# Side-chain swaps in an antibody Fv modelled against a HicB-like antitoxin

Target, a bacterial protein containing a HicB-like antitoxin domain: MKRPERYAYPAVFTTDGSGWEVVFPDLENCFTAAESLEEAILEAEGVLEDCLYFREVQKDLIPPPTPLGRLAAPEGGLVQLVVADMPPVRRAWSRKAVKKTLTIPAWMEEELKKRDDVNVSAILQEALQQKLNLRAPVL

Starting antibody Fv: VH: QITLKESGPTLVKPTQTLTLTCTFSGFSSFLDLLLVSWIRQPPGKALEWLASITRYGGKFNNPSLKSRLTVTKDTSKNQVVLTMTNMDPVDTATYYCARAEKARYQEYTFDVWGQGTLVTVSS VL: DIQMTQSPSSLSTSVGDRVTITCRASQGVVILLAWYQQKPGKAPKLLIYAADNLESGVASRFSGSGSGTDFTFTISSLQPEDVATYFCQQYYSYPLTFGQGTKLEIK

In silico complex, binder last:
């Protein structure tokens, strides 16, 4: 249970003048792109958080970061560290709503179509909380 | 709207090298081409991912085939090229190029595909 | 490699019926799973990404659910144009892998 609170990984930022691509050399499937460098930096933070969170959940190997000095900046680009602060990320994912596909009798669907003030998802959550003796998470 | 088209030989002899070209067209920027991949489908079988190249030249190859595969791009021609050495009859398949656009949680999902080209490897 | 196993391998049902197809991953993929439709002689078409997000322009009768290793694809009311092979794809881990497909027919 000794997951780091923070990670720092180098990212390679590449451009051709029309936008920026970001790749994390140490993390497979961890890349993004944006129209500006500022957007690319923000996107890089988000994608790093997700890539690390997914590996934590699956208990997959998280490779150590390559030292920044061993990476060469591409022409017109840069290399820099990106930091992921994981406790907020872990909390955010634990509250993410999950879709469930369910069936209801056709006559219920017809009654629902007659109205626009019924929140089926909220009703389901309340019923499940009651049945399972759960309380909504405190924040 | 971006379109992709595969081109290259449809018949290859065993041991020969296959070269396939994926050509892009449309009025979208290259930002829409975050990742371009080659994927094949043997007749009646599952799809198999072969290789990918990012807009700026990052490359990923299927480890089971990595020594046989080279993927390159030519941005002046809007092309991505797959080279696969030492072809064998088991490599007979329809070869597709496909792209994944930039979108979080979509980076390796393929929303635009070429029509595919059947490559037959026979003596 | 993460193997993707679909069930059933083929399915024959009537127009208007609900269709359910499952996909099991040999290792967890969180929610990084997509569903494709492929008609004979055509390239695949992306329907669903991230387990349950409908791709733009795709009919609302298609839906997905699941996380981890077990995923479900549903057509709420089968239409004649839905005759195709359907398959899942994980994109959590390298190499990218696809399910073997489920052939859907109308009886």
């Amino acid at each position: 249970m000794k997951r780091p609170e923070r990670y720092a990984y180098p990212a390679v930022f590449t451009t051709d003048g029309s936008g920026w691509e970001v790749v994390f050399p140490d993390l497979e499937n961890c890349f993004t792109a944006a129209e500006s460098l500022e957007e690319a930096i923000l996107e890089a933070e988000g994608v790093l958080e997700d890539c690390l969170y997914f590996r934590e959940v699956q208990k997959d190997l998280i490779p150590p970061p390559t030292p920044l000095g061993r990476l060469a900046a591409p022409e017109g680009g840069l290399v820099q560290l990106v930091v992921a602060d994981m406790p907020p990320v872990r909390r955010a994912w634990s509250r993410k709503a999950v879709k469930k596909t369910l069936t209801i009798p056709a006559w219920m669907e017809e009654e629902l179509k007659k109205r626009d003030d019924v929140n089926v998802s909220a009703i389901l959550q309340e019923a499940l909380q009651q049945k399972l003796n759960l309380r909504a998470p405190v924040l | 709207q971006i379109t992709l088209k595969e081109s290259g030989p449809t018949l290859v002899k065993p041991t020969q090298t296959l070269t396939l070209t994926c050509t892009f067209s449309g009025f979208s920027s290259f930002l829409d081409l975050l990742l371009v991949s080659w994927i094949r489908q043997p007749p009646g079988k599952a799809l198999e991912w072969l290789a990918s190249i990012t807009r700026y030249g990052g490359k990923f190859n299927n480890p089971s085939l990595k020594s046989r595969l080279t993927v390159t791009k030519d941005t002046s021609k809007n092309q991505v090229v797959l080279t696969m050495t030492n072809m064998d009859p088991v490599d007979t398949a329809t070869y597709y190029c496909a792209r994944a656009e930039k979108a979080r949680y979509q980076e390796y999902t393929f929303d635009v595909w070429g029509q595919g080209t059947l490559v037959t490897v026979s003596s | 490699d993460i193997q993707m196993t679909q069930s059933p391998s083929s399915l024959s049902t009537s127009v208007g019926d609900r269709v359910t197809i499952t996909c099991r991953a040999s290792q967890g993929v969180v929610i990084l799973l997509a569903w494709y439709q492929q008609k004979p002689g055509k390239a695949p078409k992306l329907l669903i990404y991230a387990a349950d997000n409908l791709e733009s322009g795709v009919a609302s009768r298609f839906s997905g659910s699941g996380s981890g290793t077990d995923f479900t694809f549903t057509i709420s009311s089968l239409q004649p144009e839905d005759v195709a092979t359907y398959f899942c794809q994980q994109y959590y881990s390298y190499p990218l892998t696809f399910g073997q497909g489920t052939k859907l027919e109308i009886k």

All structures and binding changes described here were predicted by a computational model, and none was measured. Numbering runs sequentially along each chain. Binder residues carry the prefix VH or VL, and unprefixed residues belong to the target.

The site spanned strands, loops and helices. In the starting design, CDR-H2 lay against T14, T15, D16 and E21, while CDR-H1 reached F31 and E35. CDR-H3 met N29, F31 and the helical residues D50, F54 and W93. VL shared F54 and W93 and also contacted E28, Q58 and D60. Each mutant was made from, and compared with, the best design up to that point, called the working design.

Mutant 1. VH G58Y raised predicted affinity by a large margin. The glycine in CDR-H2 had made no steady target contact, whereas the tyrosine hydrogen-bonded to T14 and packed against T14 and V23. Elsewhere, VH F30 gained contact with W20 and A33, and the VH R55 backbone formed a hydrogen bond to E21. The gain probably came from covering unused strand surface with a side chain capable of both packing and hydrogen bonding. This mutant became the working design.

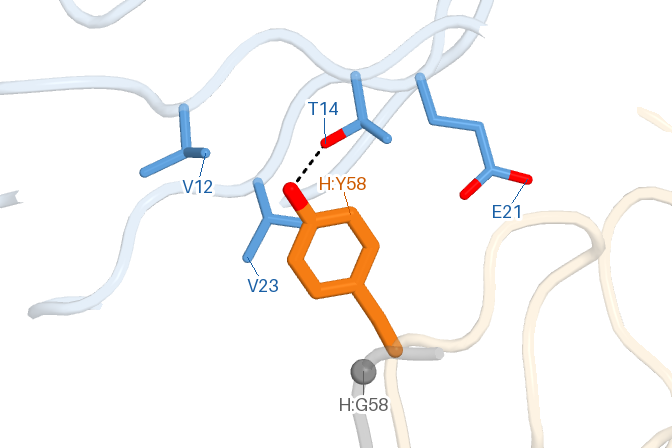
VH G58Y beside V12, T14, E21 and V23, with the old side chain in gray, the new one in orange and target residues in blue. Throughout, dashed lines are the polar contacts of just the one model drawn; only those that persist from model to model count as bonds in the text.

Mutant 2. In the VH E107R variant, the modelled interaction was essentially preserved. The CDR-H3 glutamate had rested on F31. Arginine instead lay against N29 and F54 and hydrogen-bonded to the N29 backbone, while VH L34 picked up A33. The new positive charge also came close to the target's R55, and repulsion may have offset the added contacts. The swap was not kept.

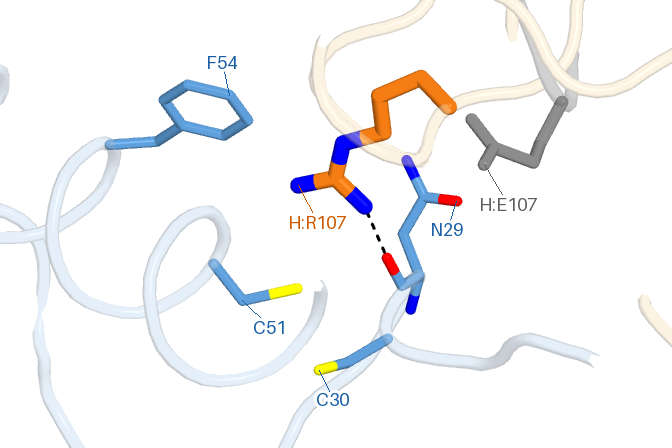
VH E107R near N29, C30, C51 and F54, with the old binder superposed on the new pose.

Mutant 3. With VH Y56L, the binder was expected to bind more tightly. The CDR-H2 tyrosine had hydrogen-bonded to D16, S18 and the G19 backbone. Leucine gave up those bonds and the packing against G19 and W20, but still touched T14, T15, D16 and E21 and kept its backbone hydrogen bond to E21. CDR-H1 also adjusted: VH F30 exchanged A33 for S18, VH L31 gained A34 and E35, and VH L35 lost F31. The smaller side chain may have let the loops settle better, and the lost bonds may have offered little over bonds to water. The swap was carried forward.

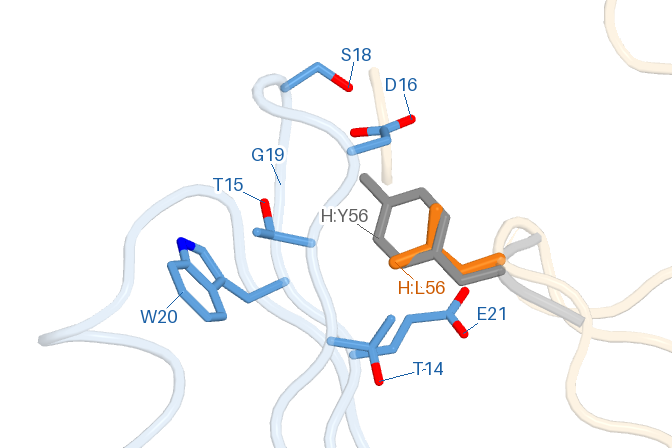
VH Y56L with T14, T15, D16 and the stretch from S18 to E21.

Mutant 4. Computed affinity following VL S93G stayed near that of the working design. Serine and glycine both only grazed N29 from this CDR-L3 position, so the hydroxyl had probably contributed little. Serine was retained.

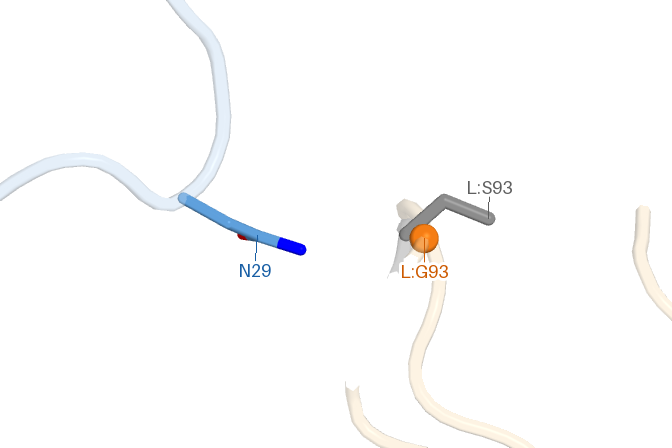
VL S93G next to N29.

Mutant 5. VH F30H left predicted affinity about unchanged. The CDR-H1 phenylalanine had lain across S18, G19, W20 and E21. Histidine touched G19 and E35 and hydrogen-bonded to the S18 backbone, while VH L35 regained F31 and VH R55 formed a salt bridge with D16. These gains appeared to balance the lost aromatic packing, and the swap was set aside.

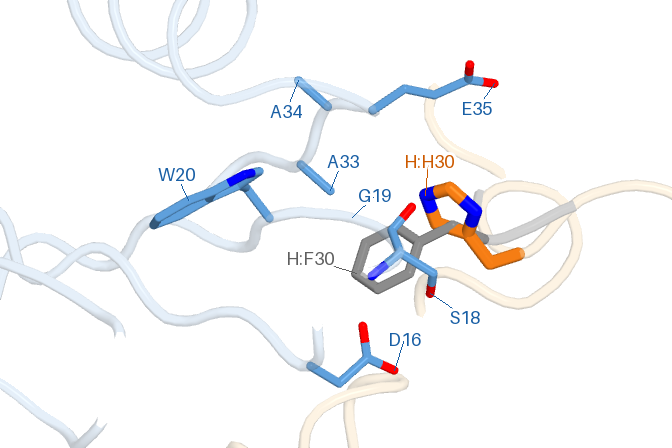
VH F30H among D16, S18, G19, W20, A33, A34 and E35.

Mutant 6. In the VH E107M variant, the computed interaction held at about the same strength. In the model of the current working design, the glutamate had no stable target contact, and methionine found none either. Together with the arginine result, this suggested that the position was tolerant of charge and added little to binding. Glutamate stayed.

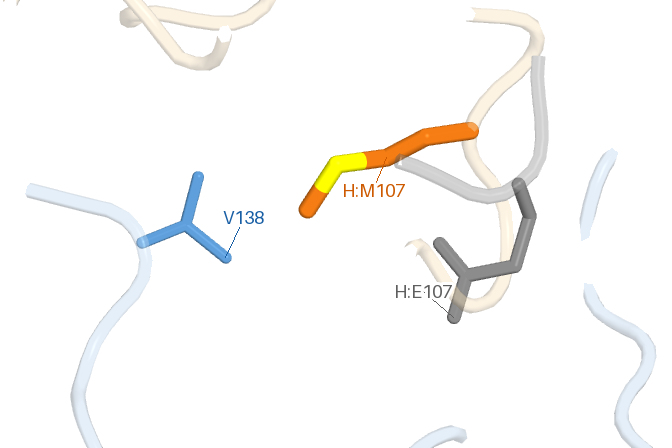
VH E107M and V138, with the old binder overlaid on the new pose.

Mutant 7. With VH R104K, the binder was expected to bind about as tightly as before. The CDR-H3 arginine had formed a salt bridge with D50, which the shorter lysine scarcely reached. VH Y58 meanwhile gained packing against T14. Either the bridge was worth little, as is common for charge pairs exposed to water, or its loss was compensated. Arginine was kept.

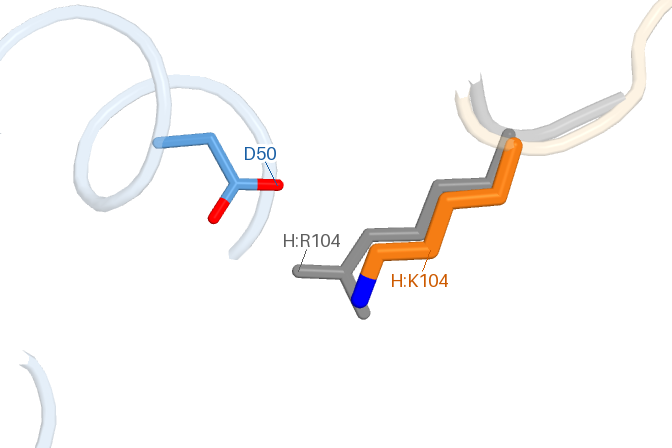
VH R104K beside D50.

Mutant 8. Modelled affinity after VH R55P was roughly maintained. The CDR-H2 arginine had bonded to E21 through its backbone, whereas proline made only marginal contact there. VH F30 shifted from S18, W20 and E21 toward A33, A34 and E35, which may have made up for the lost bond. The working design did not change.

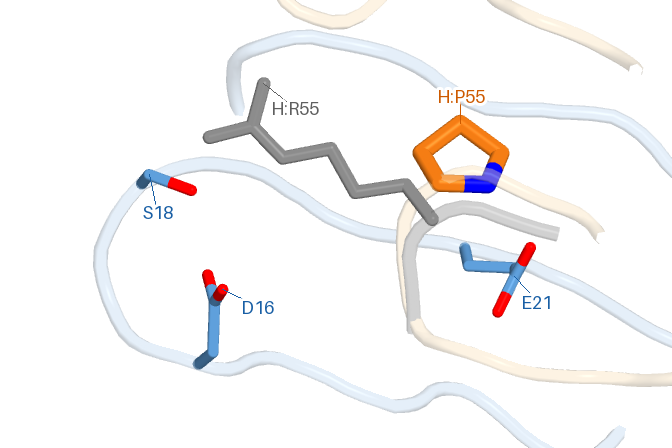
VH R55P with D16, S18 and E21.

Mutant 9. VL Y94R had little effect on predicted affinity. The CDR-L3 tyrosine had packed against the loop residues E28 and N29. Arginine kept the E28 contact, without forming a salt bridge, and hydrogen-bonded to N29, while VH Y108 lost its own bond to N29. One hydrogen bond seemed simply to replace another, and the swap was dropped.

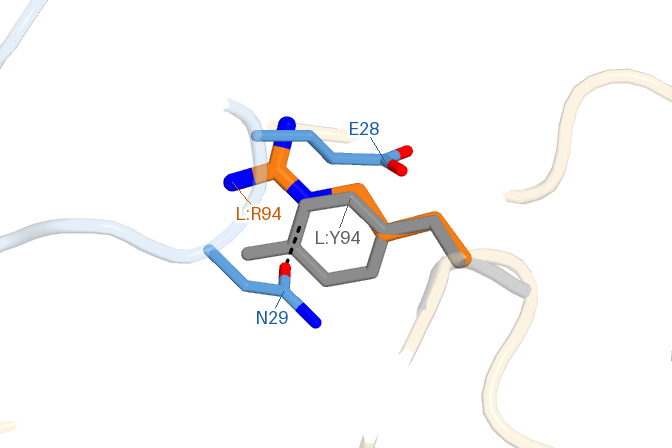
VL Y94R alongside E28 and N29.

Mutant 10. In the VH L31R variant, the predicted interaction was largely preserved. The CDR-H1 leucine had covered A33, A34 and E35, and arginine replaced that packing with a hydrogen bond to the A33 backbone. VH L35 and VH F60 gained contact with F31, but VH Y108 lost its bond to N29. The changes apparently cancelled, and leucine remained.

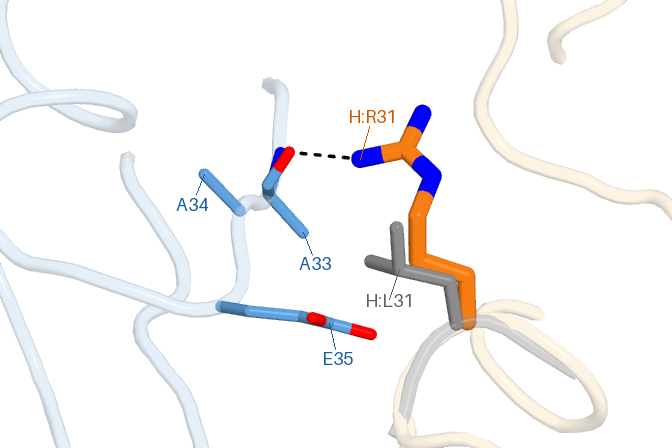
VH L31R near A33, A34 and E35.

Mutant 11. With VH S29T, binding was expected to be about equally tight. Both residues only brushed E35 from CDR-H1, so the added methyl group probably had little to pack against. The swap was not adopted.

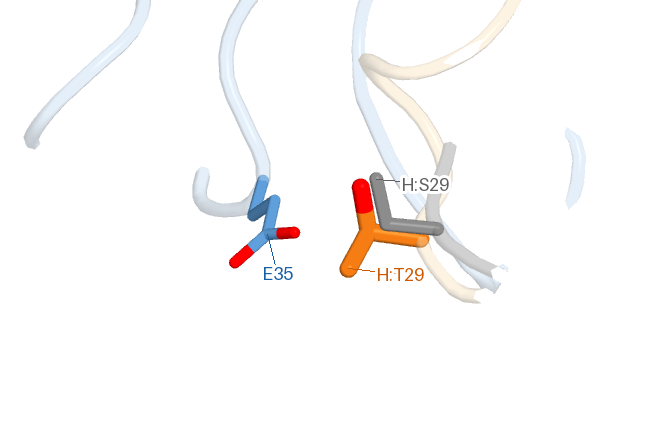
VH S29T next to E35.

Mutant 12. Computed affinity following VH K102L remained close to that of the working design. The CDR-H3 lysine had packed against E43 and formed a salt bridge with it, while leucine turned to F31 and A33. VH L34 moved from F31 to A33, VH R55 paired with D16, VH R104 reached G46, and VH Y108 lost its bond to N29. Nonpolar packing and these rearrangements seemed an even trade for the original charge pair. Lysine was retained.

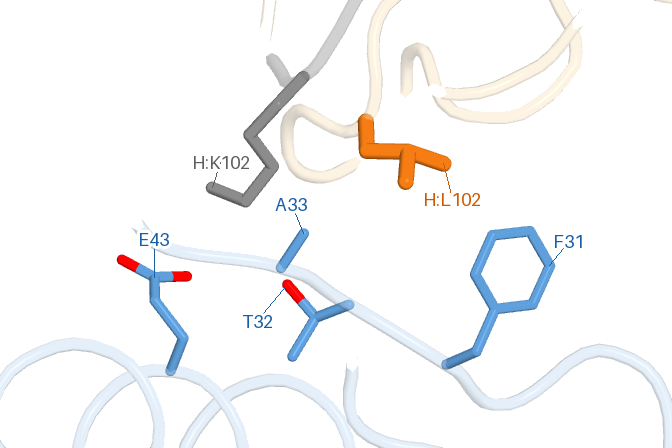
VH K102L with F31, T32, A33 and E43.

Mutant 13. VL D52N kept predicted affinity about the same. The CDR-L2 aspartate had touched K99 without forming a salt bridge, and asparagine made no lasting contact. That interaction was therefore probably minor. The swap was not carried forward.

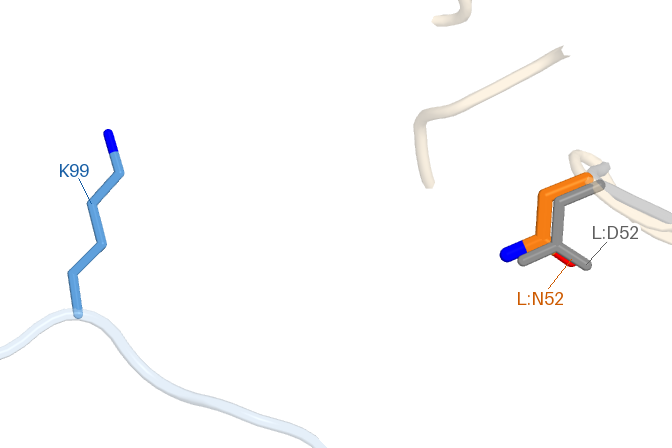
VL D52N near K99.

Mutant 14. In the VH Y108N variant, the modelled interaction was strengthened. The CDR-H3 tyrosine had hydrogen-bonded to N29 and packed against N29 and F31, whereas asparagine kept only the hydrogen bond. VH L35 and VH F60 now lay against F31, and VH T54 lost contact with it. Removing the bulky ring may have given these hydrophobic residues better access to F31 while preserving the polar link. The swap was kept.

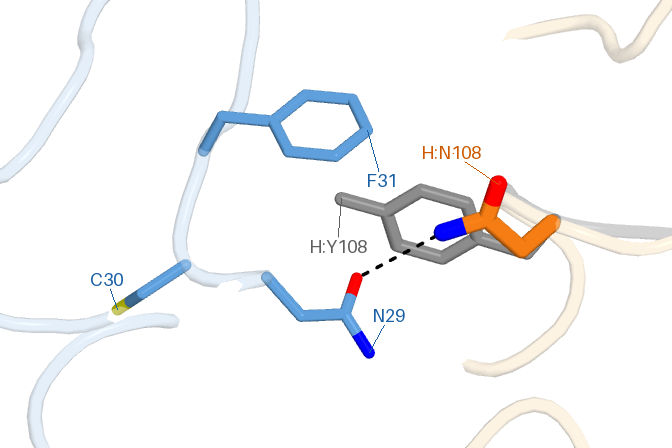
VH Y108N beside N29, C30 and F31.

The best design overall carried VH G58Y/Y56L/Y108N. Its interface was modelled with confidence, and its predicted binding was far better than that of the starting Fv.

Final design: VH: QITLKESGPTLVKPTQTLTLTCTFSGFSSFLDLLLVSWIRQPPGKALEWLASITRLGYKFNNPSLKSRLTVTKDTSKNQVVLTMTNMDPVDTATYYCARAEKARYQENTFDVWGQGTLVTVSS VL: DIQMTQSPSSLSTSVGDRVTITCRASQGVVILLAWYQQKPGKAPKLLIYAADNLESGVASRFSGSGSGTDFTFTISSLQPEDVATYFCQQYYSYPLTFGQGTKLEIK

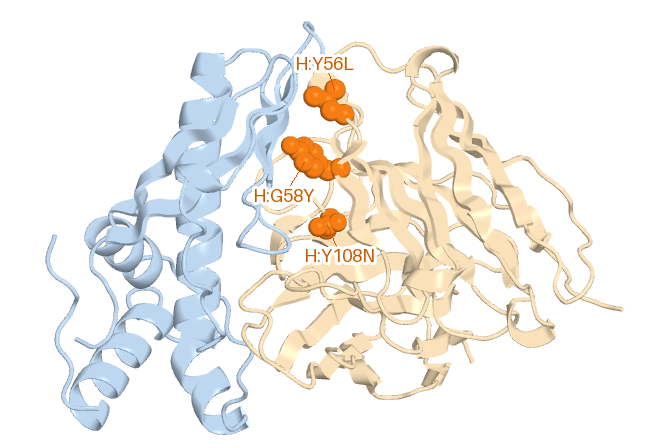
The whole final complex, with the target in pale blue, the binder in pale orange and the side chains of VH G58Y/Y56L/Y108N as orange spheres.

The predictions favored a binder that covered the target's strands closely. This meant tyrosine at VH 58 to pack against T14 and V23 and bond to T14, a compact hydrophobic leucine at VH 56, and CDR-H2 hydrogen bonds to E21. At VH 108 they favored a small polar residue bonded to N29, leaving F31 to VH L34, VH L35 and VH F60. On the helical surface, VH Y105, VL V30, VL I31, VL L32 and VL Y92 supplied aromatic and aliphatic packing around F54, Q58 and W93, although these positions were never varied.

The choices to avoid, by the same predictions, were glycine at VH 58 and bulky tyrosines at VH 56 and VH 108, despite the extra contacts those rings made. Introducing arginine brought no clear gain, even beside acidic residues, and neither did small changes at the rim. In the models, this target chiefly rewarded side chains sized to fit around T14, E21, V23, N29 and F31.